Engineer: The target is a cupin domain-containing protein from Haloarculaceae.

Target sequence: MHRPTADLPAKVETPDATIQRVTEFGAMDGQSFDAVRGTMSPGVDVTGLLEGLEDDLCQCPHWGYIVDGSVHVRYTDGTTEVNEAGEAVYWPPGHTILTEDEGVEFVLFSPQDEHGHVLDHLQQKVSEAEAD

Starting minibinder: SEAARLKRAVKQFRREVRRAIELFPPDRQERLRAALIEYSRLAFKILRAPRIDRGLLAKLEEDGRAIRRLIERFAQ

Predicted structure:
């Protein structure tokens, strides 16, 4: 199966970031996966939107590819890395992401129920911030 | 294409500013990084549009010149 990532349905949209998502994008061990296209403008940090999740971080593992730009990843133990265009990535449970002076476009594949829980949490945090 | 040339020019400019930043103490680095982020947000907006907005491009070029002047002041 295949999908043009630009055509994936919107899941999260803000002025500074987009997440487009399709579910039922393959399965392994009875677990369905999603495929996500994400974009983040420069100077975006999602860490505050993860507050309330376990360790205030994303616990969903992601496998993916950086299509363009770069993204910084921070892990539970405080270590960091930068992932750049052309790289395959694996983000284990316990991570957050941010951009500095370069935006990013990426594609991720994840267990859809775990990822959906995180994305629903992000949507709620975005809605709460906009209401204030 | 014009968009491809702009993207390469913006990438080159970011590299030049990042190299210059390393020459300064932390407080000046923070100011230059903040300015570079705002420049980069504008560049990102311009490049996502179907057509290059000439007014925004002129603002981007002005902001780039302002960053270069800030670097020059810090080096004095």
């Amino acid at each position: 199966m295949h999908r043009p990532t630009a055509d994936l349905p919107a899941k999260v949209e803000t002025p500074d970031a987009t997440i487009q998502r399709v579910t039922e994008f393959g399965a392994m061990d009875g677990q369905s996966f999603d495929a996500v296209r994400g974009t983040m403008s420069p100077g975006v940090d999602v860490t505050g939107l993860l507050e309330g999740l376990e360790d205030d971080l994303c616990q969903c593992p992601h496998w993916g590819y950086i299509v363009d730009g770069s993204v910084h990843v921070r892990y539970t133990d405080g270590t960091t890395e930068v992932n750049e265009a052309g790289e395959a990535v694996y983000w284990p449970p316990g991570h957050t992401i941010l951009t500095e002076d370069e935006g990013v476009e990426f594609v991720l594949f994840s267990p859809q129920d775990e990822h959906g829980h995180v994305l629903d949490h992000l949507q709620q945090k975005v809605s709460e911030a906009e209401a204030d | 294409s014009e968009a491809a040339r702009l993207k390469r020019a913006v990438k080159q400019f970011r590299r030049e500013v990042r190299r210059a930043i390393e020459l300064f103490p932390p407080d000046r680095q923070e100011r230059l990084r903040a300015a570079l982020i705002e420049y980069s947000r504008l560049a990102f907006k311009i490049l996502r549009a179907p057509r290059i907005d000439r007014g925004l491009l002129a603002k981007l070029e002005e902001d780039g010149r302002a960053i270069r002047r800030l670097i020059e002041r810090f080096a004095q």

Analyst: All structures and binding effects discussed here are computed, and none is measured.

Engineer: The first candidate changes the binder's lysine 7 to tyrosine. What happens?

Analyst: Predicted affinity is much lower. Lys7, on the first helix, forms a salt bridge with the target's Asp68, and with tyrosine the binder has no reliable placement. Losing the positive charge is a plausible cause.

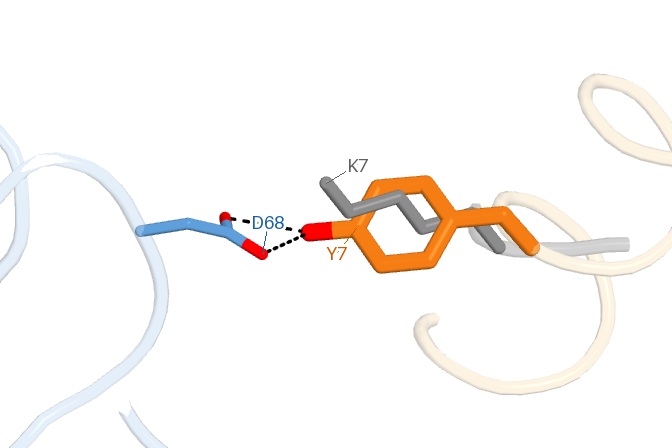
Lysine 7 to tyrosine near Asp68, with the old side chain gray, the new one orange and target residues blue. These views use one predicted model apiece and draw its polar contacts as dashes; the text follows the consensus of the predictions, so the two can differ.

Engineer: What about isoleucine 37 to glutamine, on the second helix?

Analyst: The modelled interface deteriorates sharply. Ile37 rests against the target's loop residues Glu100 and Asp101, whereas the glutamine candidate finds no convincing binding position. A branched hydrocarbon may fit this spot better than a flexible polar chain.

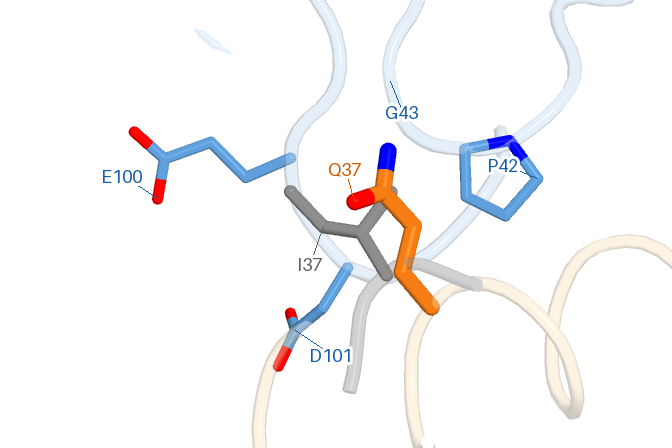
Isoleucine 37 to glutamine, with the target's Pro42, Gly43, Glu100 and Asp101.

Engineer: And isoleucine 37 to arginine?

Analyst: That is a far poorer predicted binder, with no dependable docking arrangement. Arginine could in principle pair with the two acidic residues that isoleucine touches, so the result suggests that shape matters more here than complementary charge.

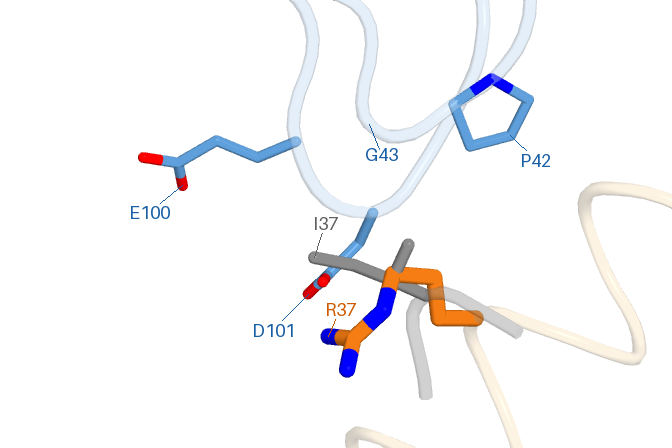
Isoleucine 37 to arginine, beside the target's Pro42, Gly43, Glu100 and Asp101.

Engineer: How does phenylalanine 44 to tyrosine fare?

Analyst: It is predicted to be tolerated, with no real gain, so the starting design stays. On the second helix, either ring lies against the target's Met40, Ser41, Pro42 and Gly103, and the added hydroxyl finds no hydrogen-bond partner there. Elsewhere, the binder's Arg14 gains a hydrogen bond to the backbone of the target's Asp101, without evident benefit.

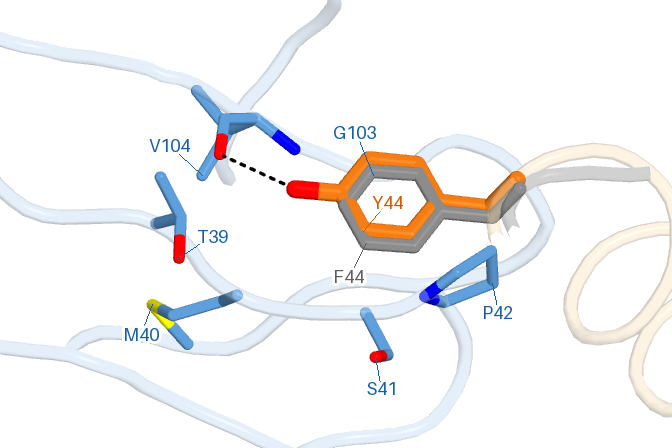
Phenylalanine 44 to tyrosine, among the target's Thr39, Met40, Ser41, Pro42, Gly103 and Val104.

Engineer: Suppose we combine lysine 7 to glutamate, arginine 14 to phenylalanine and leucine 36 to methionine.

Analyst: Together they are predicted to be severely damaging, and the binder's position becomes uncertain. Originally, Lys7 pairs with the target's Asp68, Arg14 pairs with Glu102 and touches Asp101, and Leu36 also touches Asp101. Removing positive charge and adding negative charge probably suits this acidic surface badly, but no single replacement can take the blame.

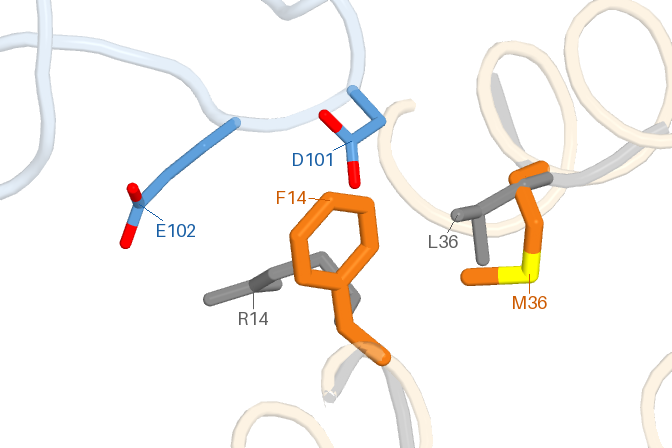
Arginine 14 to phenylalanine and leucine 36 to methionine near the target's Asp101 and Glu102, with the candidate laid onto the earlier design's pose.

Engineer: What does arginine 14 to histidine do by itself?

Analyst: Predicted affinity is far lower, and no trustworthy complex emerges. Arg14 reaches from the first helix to the target's Asp101 and Glu102. Histidine is shorter, stiffer and mostly neutral, and may be unable to replace the salt bridge with another useful interaction.

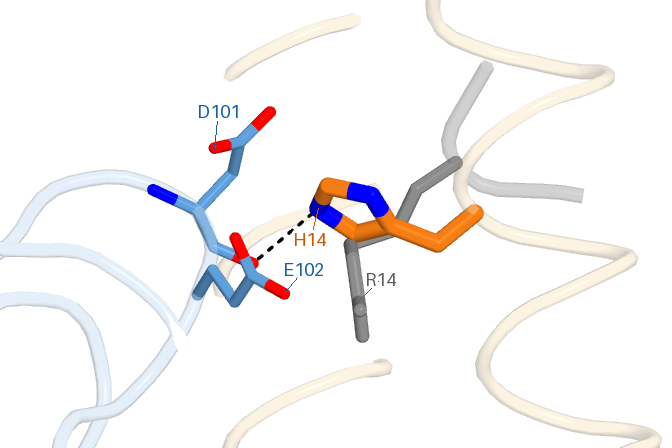
Arginine 14 to histidine, with the target's Asp101 and Glu102.

Engineer: And glutamine 12 to arginine, on the same helix?

Analyst: The modelled interface is about as good as before, and the replacement is not kept. Neither side chain makes lasting contact with the target, so the extra positive charge seems to have nothing to pair with.

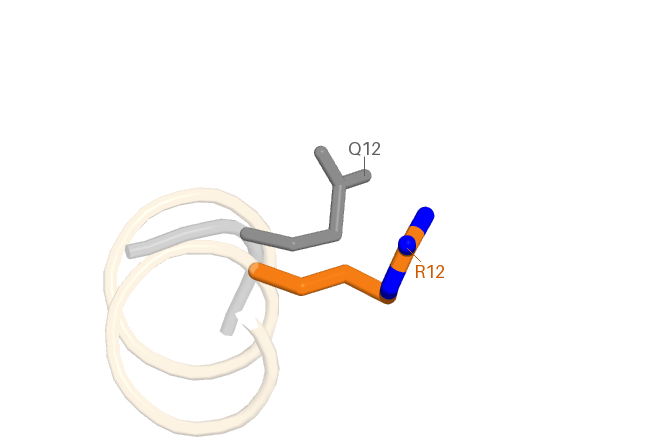
Glutamine 12 to arginine, with no target residue close enough to be drawn.

Engineer: What comes of leucine 36 to histidine?

Analyst: This candidate is a better predicted binder and becomes the best design so far. His36, on the second helix, touches the target's Asp101 as leucine does, and a polar ring may be a more comfortable neighbor for a carboxylate. The binder's Arg41 gains a hydrogen bond to the backbone of the target's Gly43. However, Ile37 lifts away from Glu100 and Asp101, and Ser40 stops packing against Asp101, so the contacts do not clearly explain the gain.

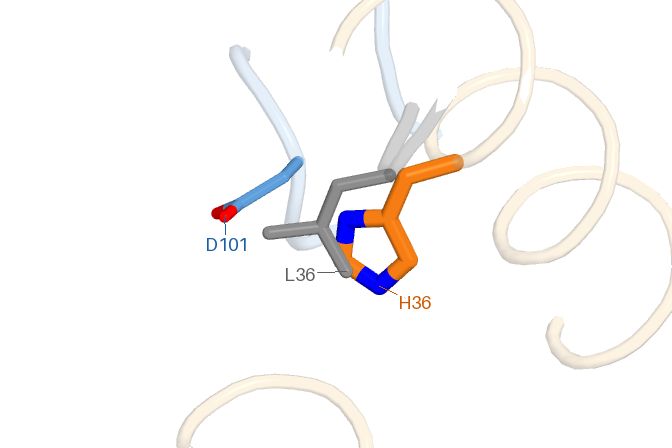
Leucine 36 to histidine, next to the target's Asp101.

Engineer: With His36 in place, what about phenylalanine 44 to tryptophan?

Analyst: The modelled interface improves, and Trp44 is carried forward. The larger ring gives up the target's Met40, keeps Ser41, Pro42 and Gly103, and extends to Asp68 and Val104. The binder's Ile37 also settles against Gly43 and Asp101, and its Ser40 against Asp101. Tryptophan's fused rings probably cover this patch more fully than phenylalanine or tyrosine can.

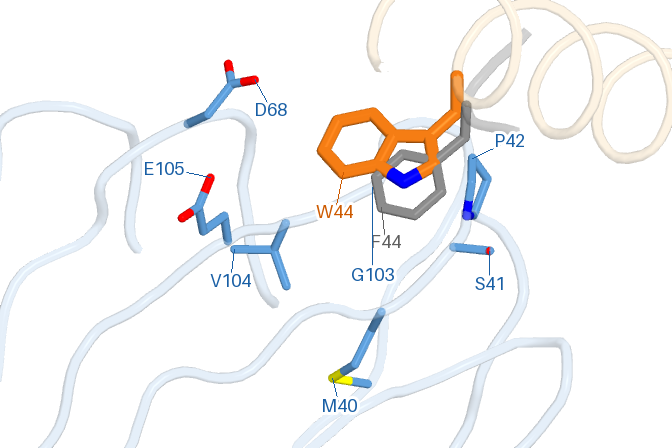
Phenylalanine 44 to tryptophan, with the target's Met40, Ser41, Pro42, Asp68, Gly103, Val104 and Glu105.

Engineer: How does that design respond to arginine 14 to glutamine, serine 40 to glycine and arginine 48 to lysine together?

Analyst: The combination is predicted to be advantageous, and all three enter the best design so far. Gln14 gives up arginine's salt bridges to the target's Asp101 and Glu102, but hydrogen-bonds to both the backbone and side chain of Asp101. The binder's Lys11 now pairs with Glu102.

Gly40 only grazes Pro42 and Asp101, where serine packs and makes a hydrogen bond, and Ile37 loses Gly43 and Asp101. Lys48, on the second helix, keeps arginine's salt bridges to Asp68 and Glu105 without its close approach to the target's positively charged Arg37. That may ease repulsion, though this candidate cannot apportion the credit.

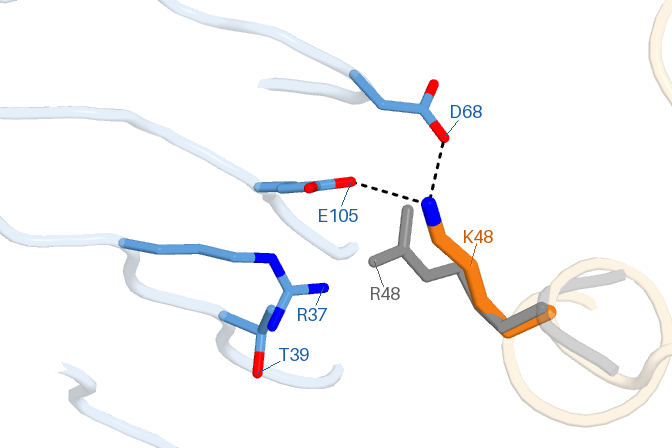
Arginine 48 to lysine, with the target's Arg37, Thr39, Asp68 and Glu105.

Engineer: From there, what does glutamine 14 to glutamate do?

Analyst: Predicted affinity is much lower. The shape is nearly identical, but the amide that donates hydrogen bonds to the target's Asp101 becomes a carboxylate close to Asp101 and Glu102. Repulsion and the missing donor are likely causes. The binder's Ile37 also loses its contact with Glu100.

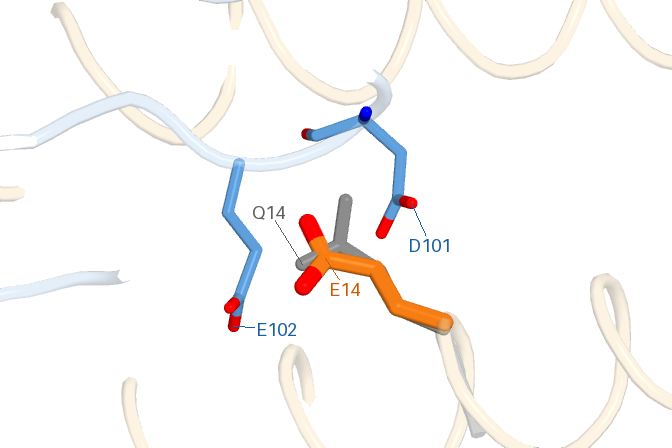
Glutamine 14 to glutamate, facing the target's Asp101 and Glu102.

Engineer: And arginine 18 to lysine, on the first helix?

Analyst: The modelled interface deteriorates greatly, so Arg18 stays. It forms salt bridges with both Asp101 and Glu102 on the target, while lysine engages only Asp101, and the binder's Gln14 loses its bond to the Asp101 side chain. Arginine's broad guanidinium group can apparently span neighboring acids in a way that lysine's compact tip cannot.

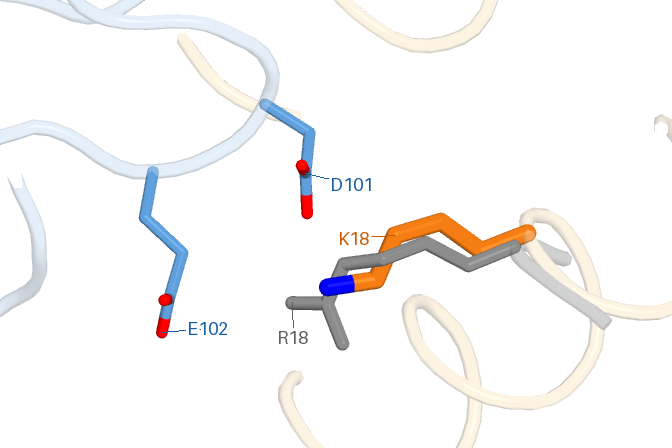
Arginine 18 to lysine, near the target's Asp101 and Glu102.

Engineer: What if we change glutamine 14 to arginine, the residue it starts as?

Analyst: The result is a much poorer predicted binder. Arginine restores salt bridges to the target's Asp101 and Glu102, and the binder's His36 gains a hydrogen bond to Asp101. But glutamine's hydrogen bonds go, Lys11 loses Glu102, Ile37 loses Glu100 and Trp44 loses Asp68. Arginine may compete with Lys11 and shift the binder's seating. This isolates glutamine as the preferred residue, at least alongside Gly40 and Lys48.

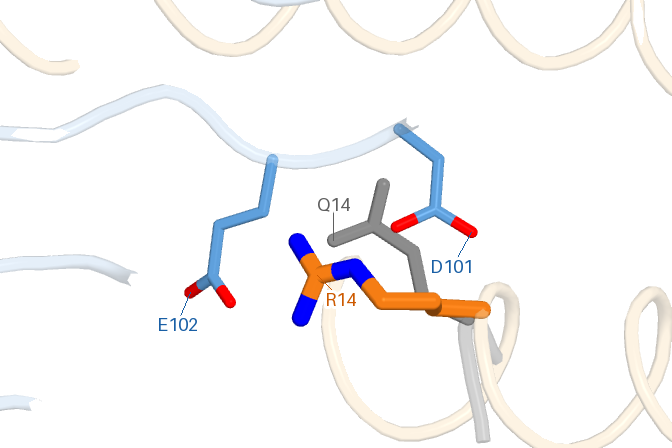
Glutamine 14 to arginine, with the target's Asp101 and Glu102.

Engineer: How about tryptophan 44 to methionine?

Analyst: It is predicted to be highly damaging. Of the target patch under tryptophan, methionine touches only Ser41. The binder's Lys48 loses its salt bridges to Asp68 and Glu105, and Gln14 its bond to the Asp101 side chain, although Ile37 picks up Pro42 and Gly43. A broad, rigid ring seems to hold the surrounding contacts in place, which a slender hydrophobic chain fails to do.

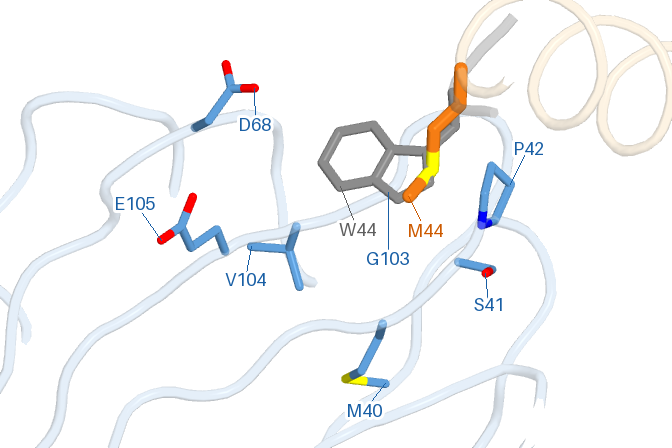
Tryptophan 44 to methionine, among the target's Met40, Ser41, Pro42, Asp68, Gly103, Val104 and Glu105.

Engineer: And arginine 41 to methionine, on the second helix?

Analyst: Predicted affinity is lower, though the drop is less severe. Methionine still leans on the target's Pro42, but it cannot make arginine's salt bridge to Asp16 or its hydrogen bond to the Pro42 backbone. Both the hydrocarbon stem and the charged tip of arginine appear to be useful.

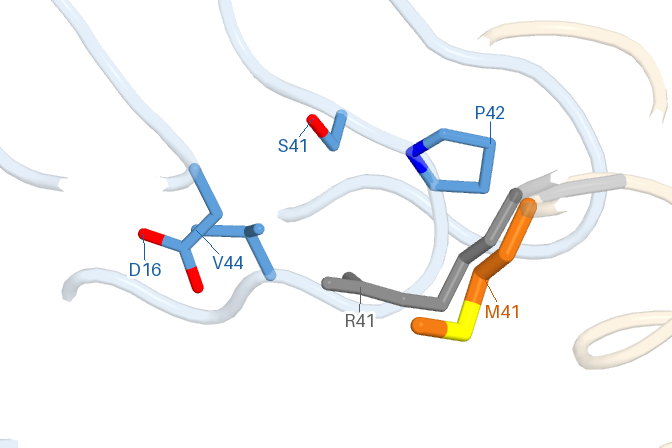
Arginine 41 to methionine, with the target's Asp16, Ser41, Pro42 and Val44.

Engineer: What happens with glycine 40 to aspartate?

Analyst: The modelled interface deteriorates badly. Aspartate presses against the target's Pro42 and Asp101, which glycine hardly reaches. The binder's Gln14 now packs against Asp101 but loses its bond to that side chain, His36 loses Asp101, and Ile37 shifts from Glu100 to Pro42 and Gly43. Since serine fits here in earlier designs, the trouble is probably a negative charge beside Asp101, perhaps with some crowding.

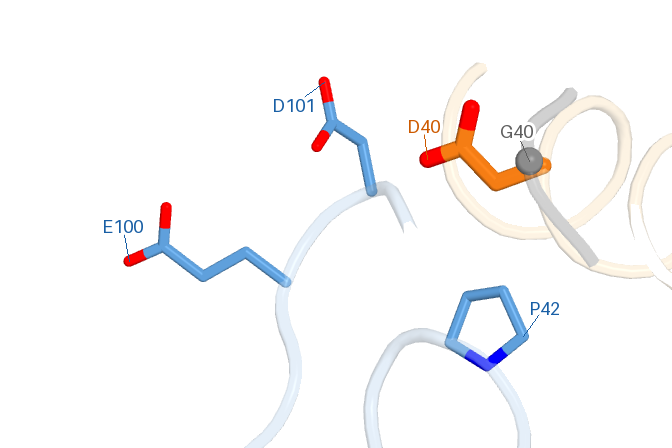
Glycine 40 to aspartate, beside the target's Pro42, Glu100 and Asp101.

Engineer: And isoleucine 37 to asparagine?

Analyst: This candidate is a far poorer predicted binder. Asparagine keeps the contact with the target's Glu100 and even adds a hydrogen bond to the Asp101 backbone, so the contacts do not account for the loss. Taken with glutamine and arginine, it suggests a need for a nonpolar side chain here, possibly for the binder's own helix packing as well.

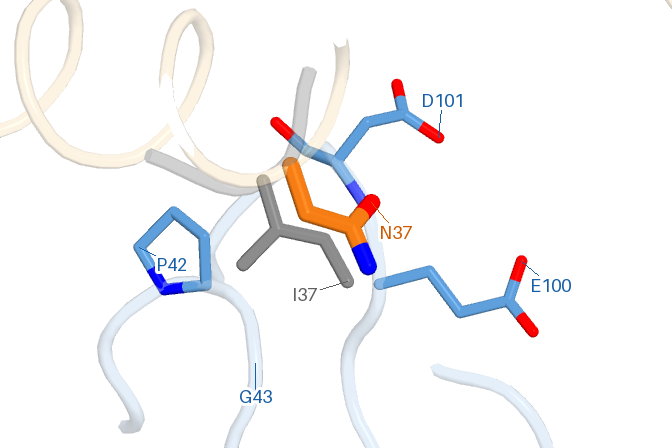
Isoleucine 37 to asparagine, with the target's Pro42, Gly43, Glu100 and Asp101.

Engineer: Which design comes out best overall?

Analyst: The one carrying Gln14, His36, Gly40, Trp44 and Lys48, which is a far better predicted binder than the start and has a confidently modelled interface.

Its sequence is: SEAARLKRAVKQFQREVRRAIELFPPDRQERLRAAHIEYGRLAWKILKAPRIDRGLLAKLEEDGRAIRRLIERFAQ

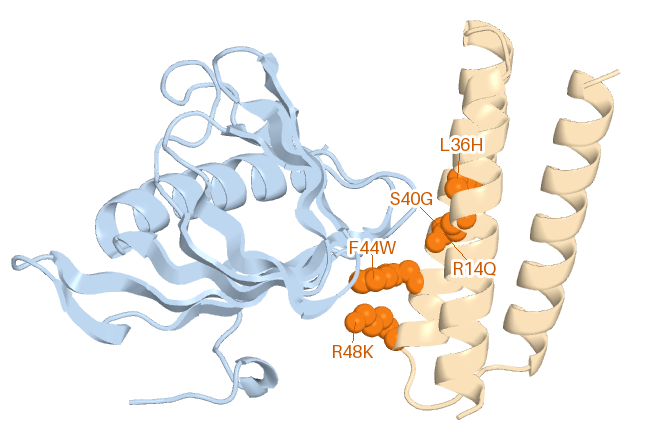
The whole final complex, with the target pale blue, the binder pale orange and side chains that differ from the start as orange spheres.

Engineer: What does this target want from a binder?

Analyst: The predictions favor a large aromatic anchor flanked by well-placed positive charges. The binder's Trp44 covers the target's Ser41, Pro42, Asp68, Gly103 and Val104. Around it, Lys7 pairs with Asp68, Lys48 with Asp68 and Glu105, and Arg41 with Asp16 while also gripping Pro42.

At the target's acidic loop, they favor Arg18 spanning Asp101 and Glu102, Lys11 meeting Glu102, and a neutral glutamine at binder position 14 donating hydrogen bonds to Asp101. Histidine suits position 36 and isoleucine position 37, while position 40 appears to need something small and uncharged.

They disfavor acidic residues at binder positions 14 and 40, polar replacements at 37, a slender side chain at 44, lysine at 18, and loss of the positive charge at 7 or 41. Even on this acidic surface, an extra salt bridge or hydrogen bond is not expected to help if it comes at the cost of the overall fit.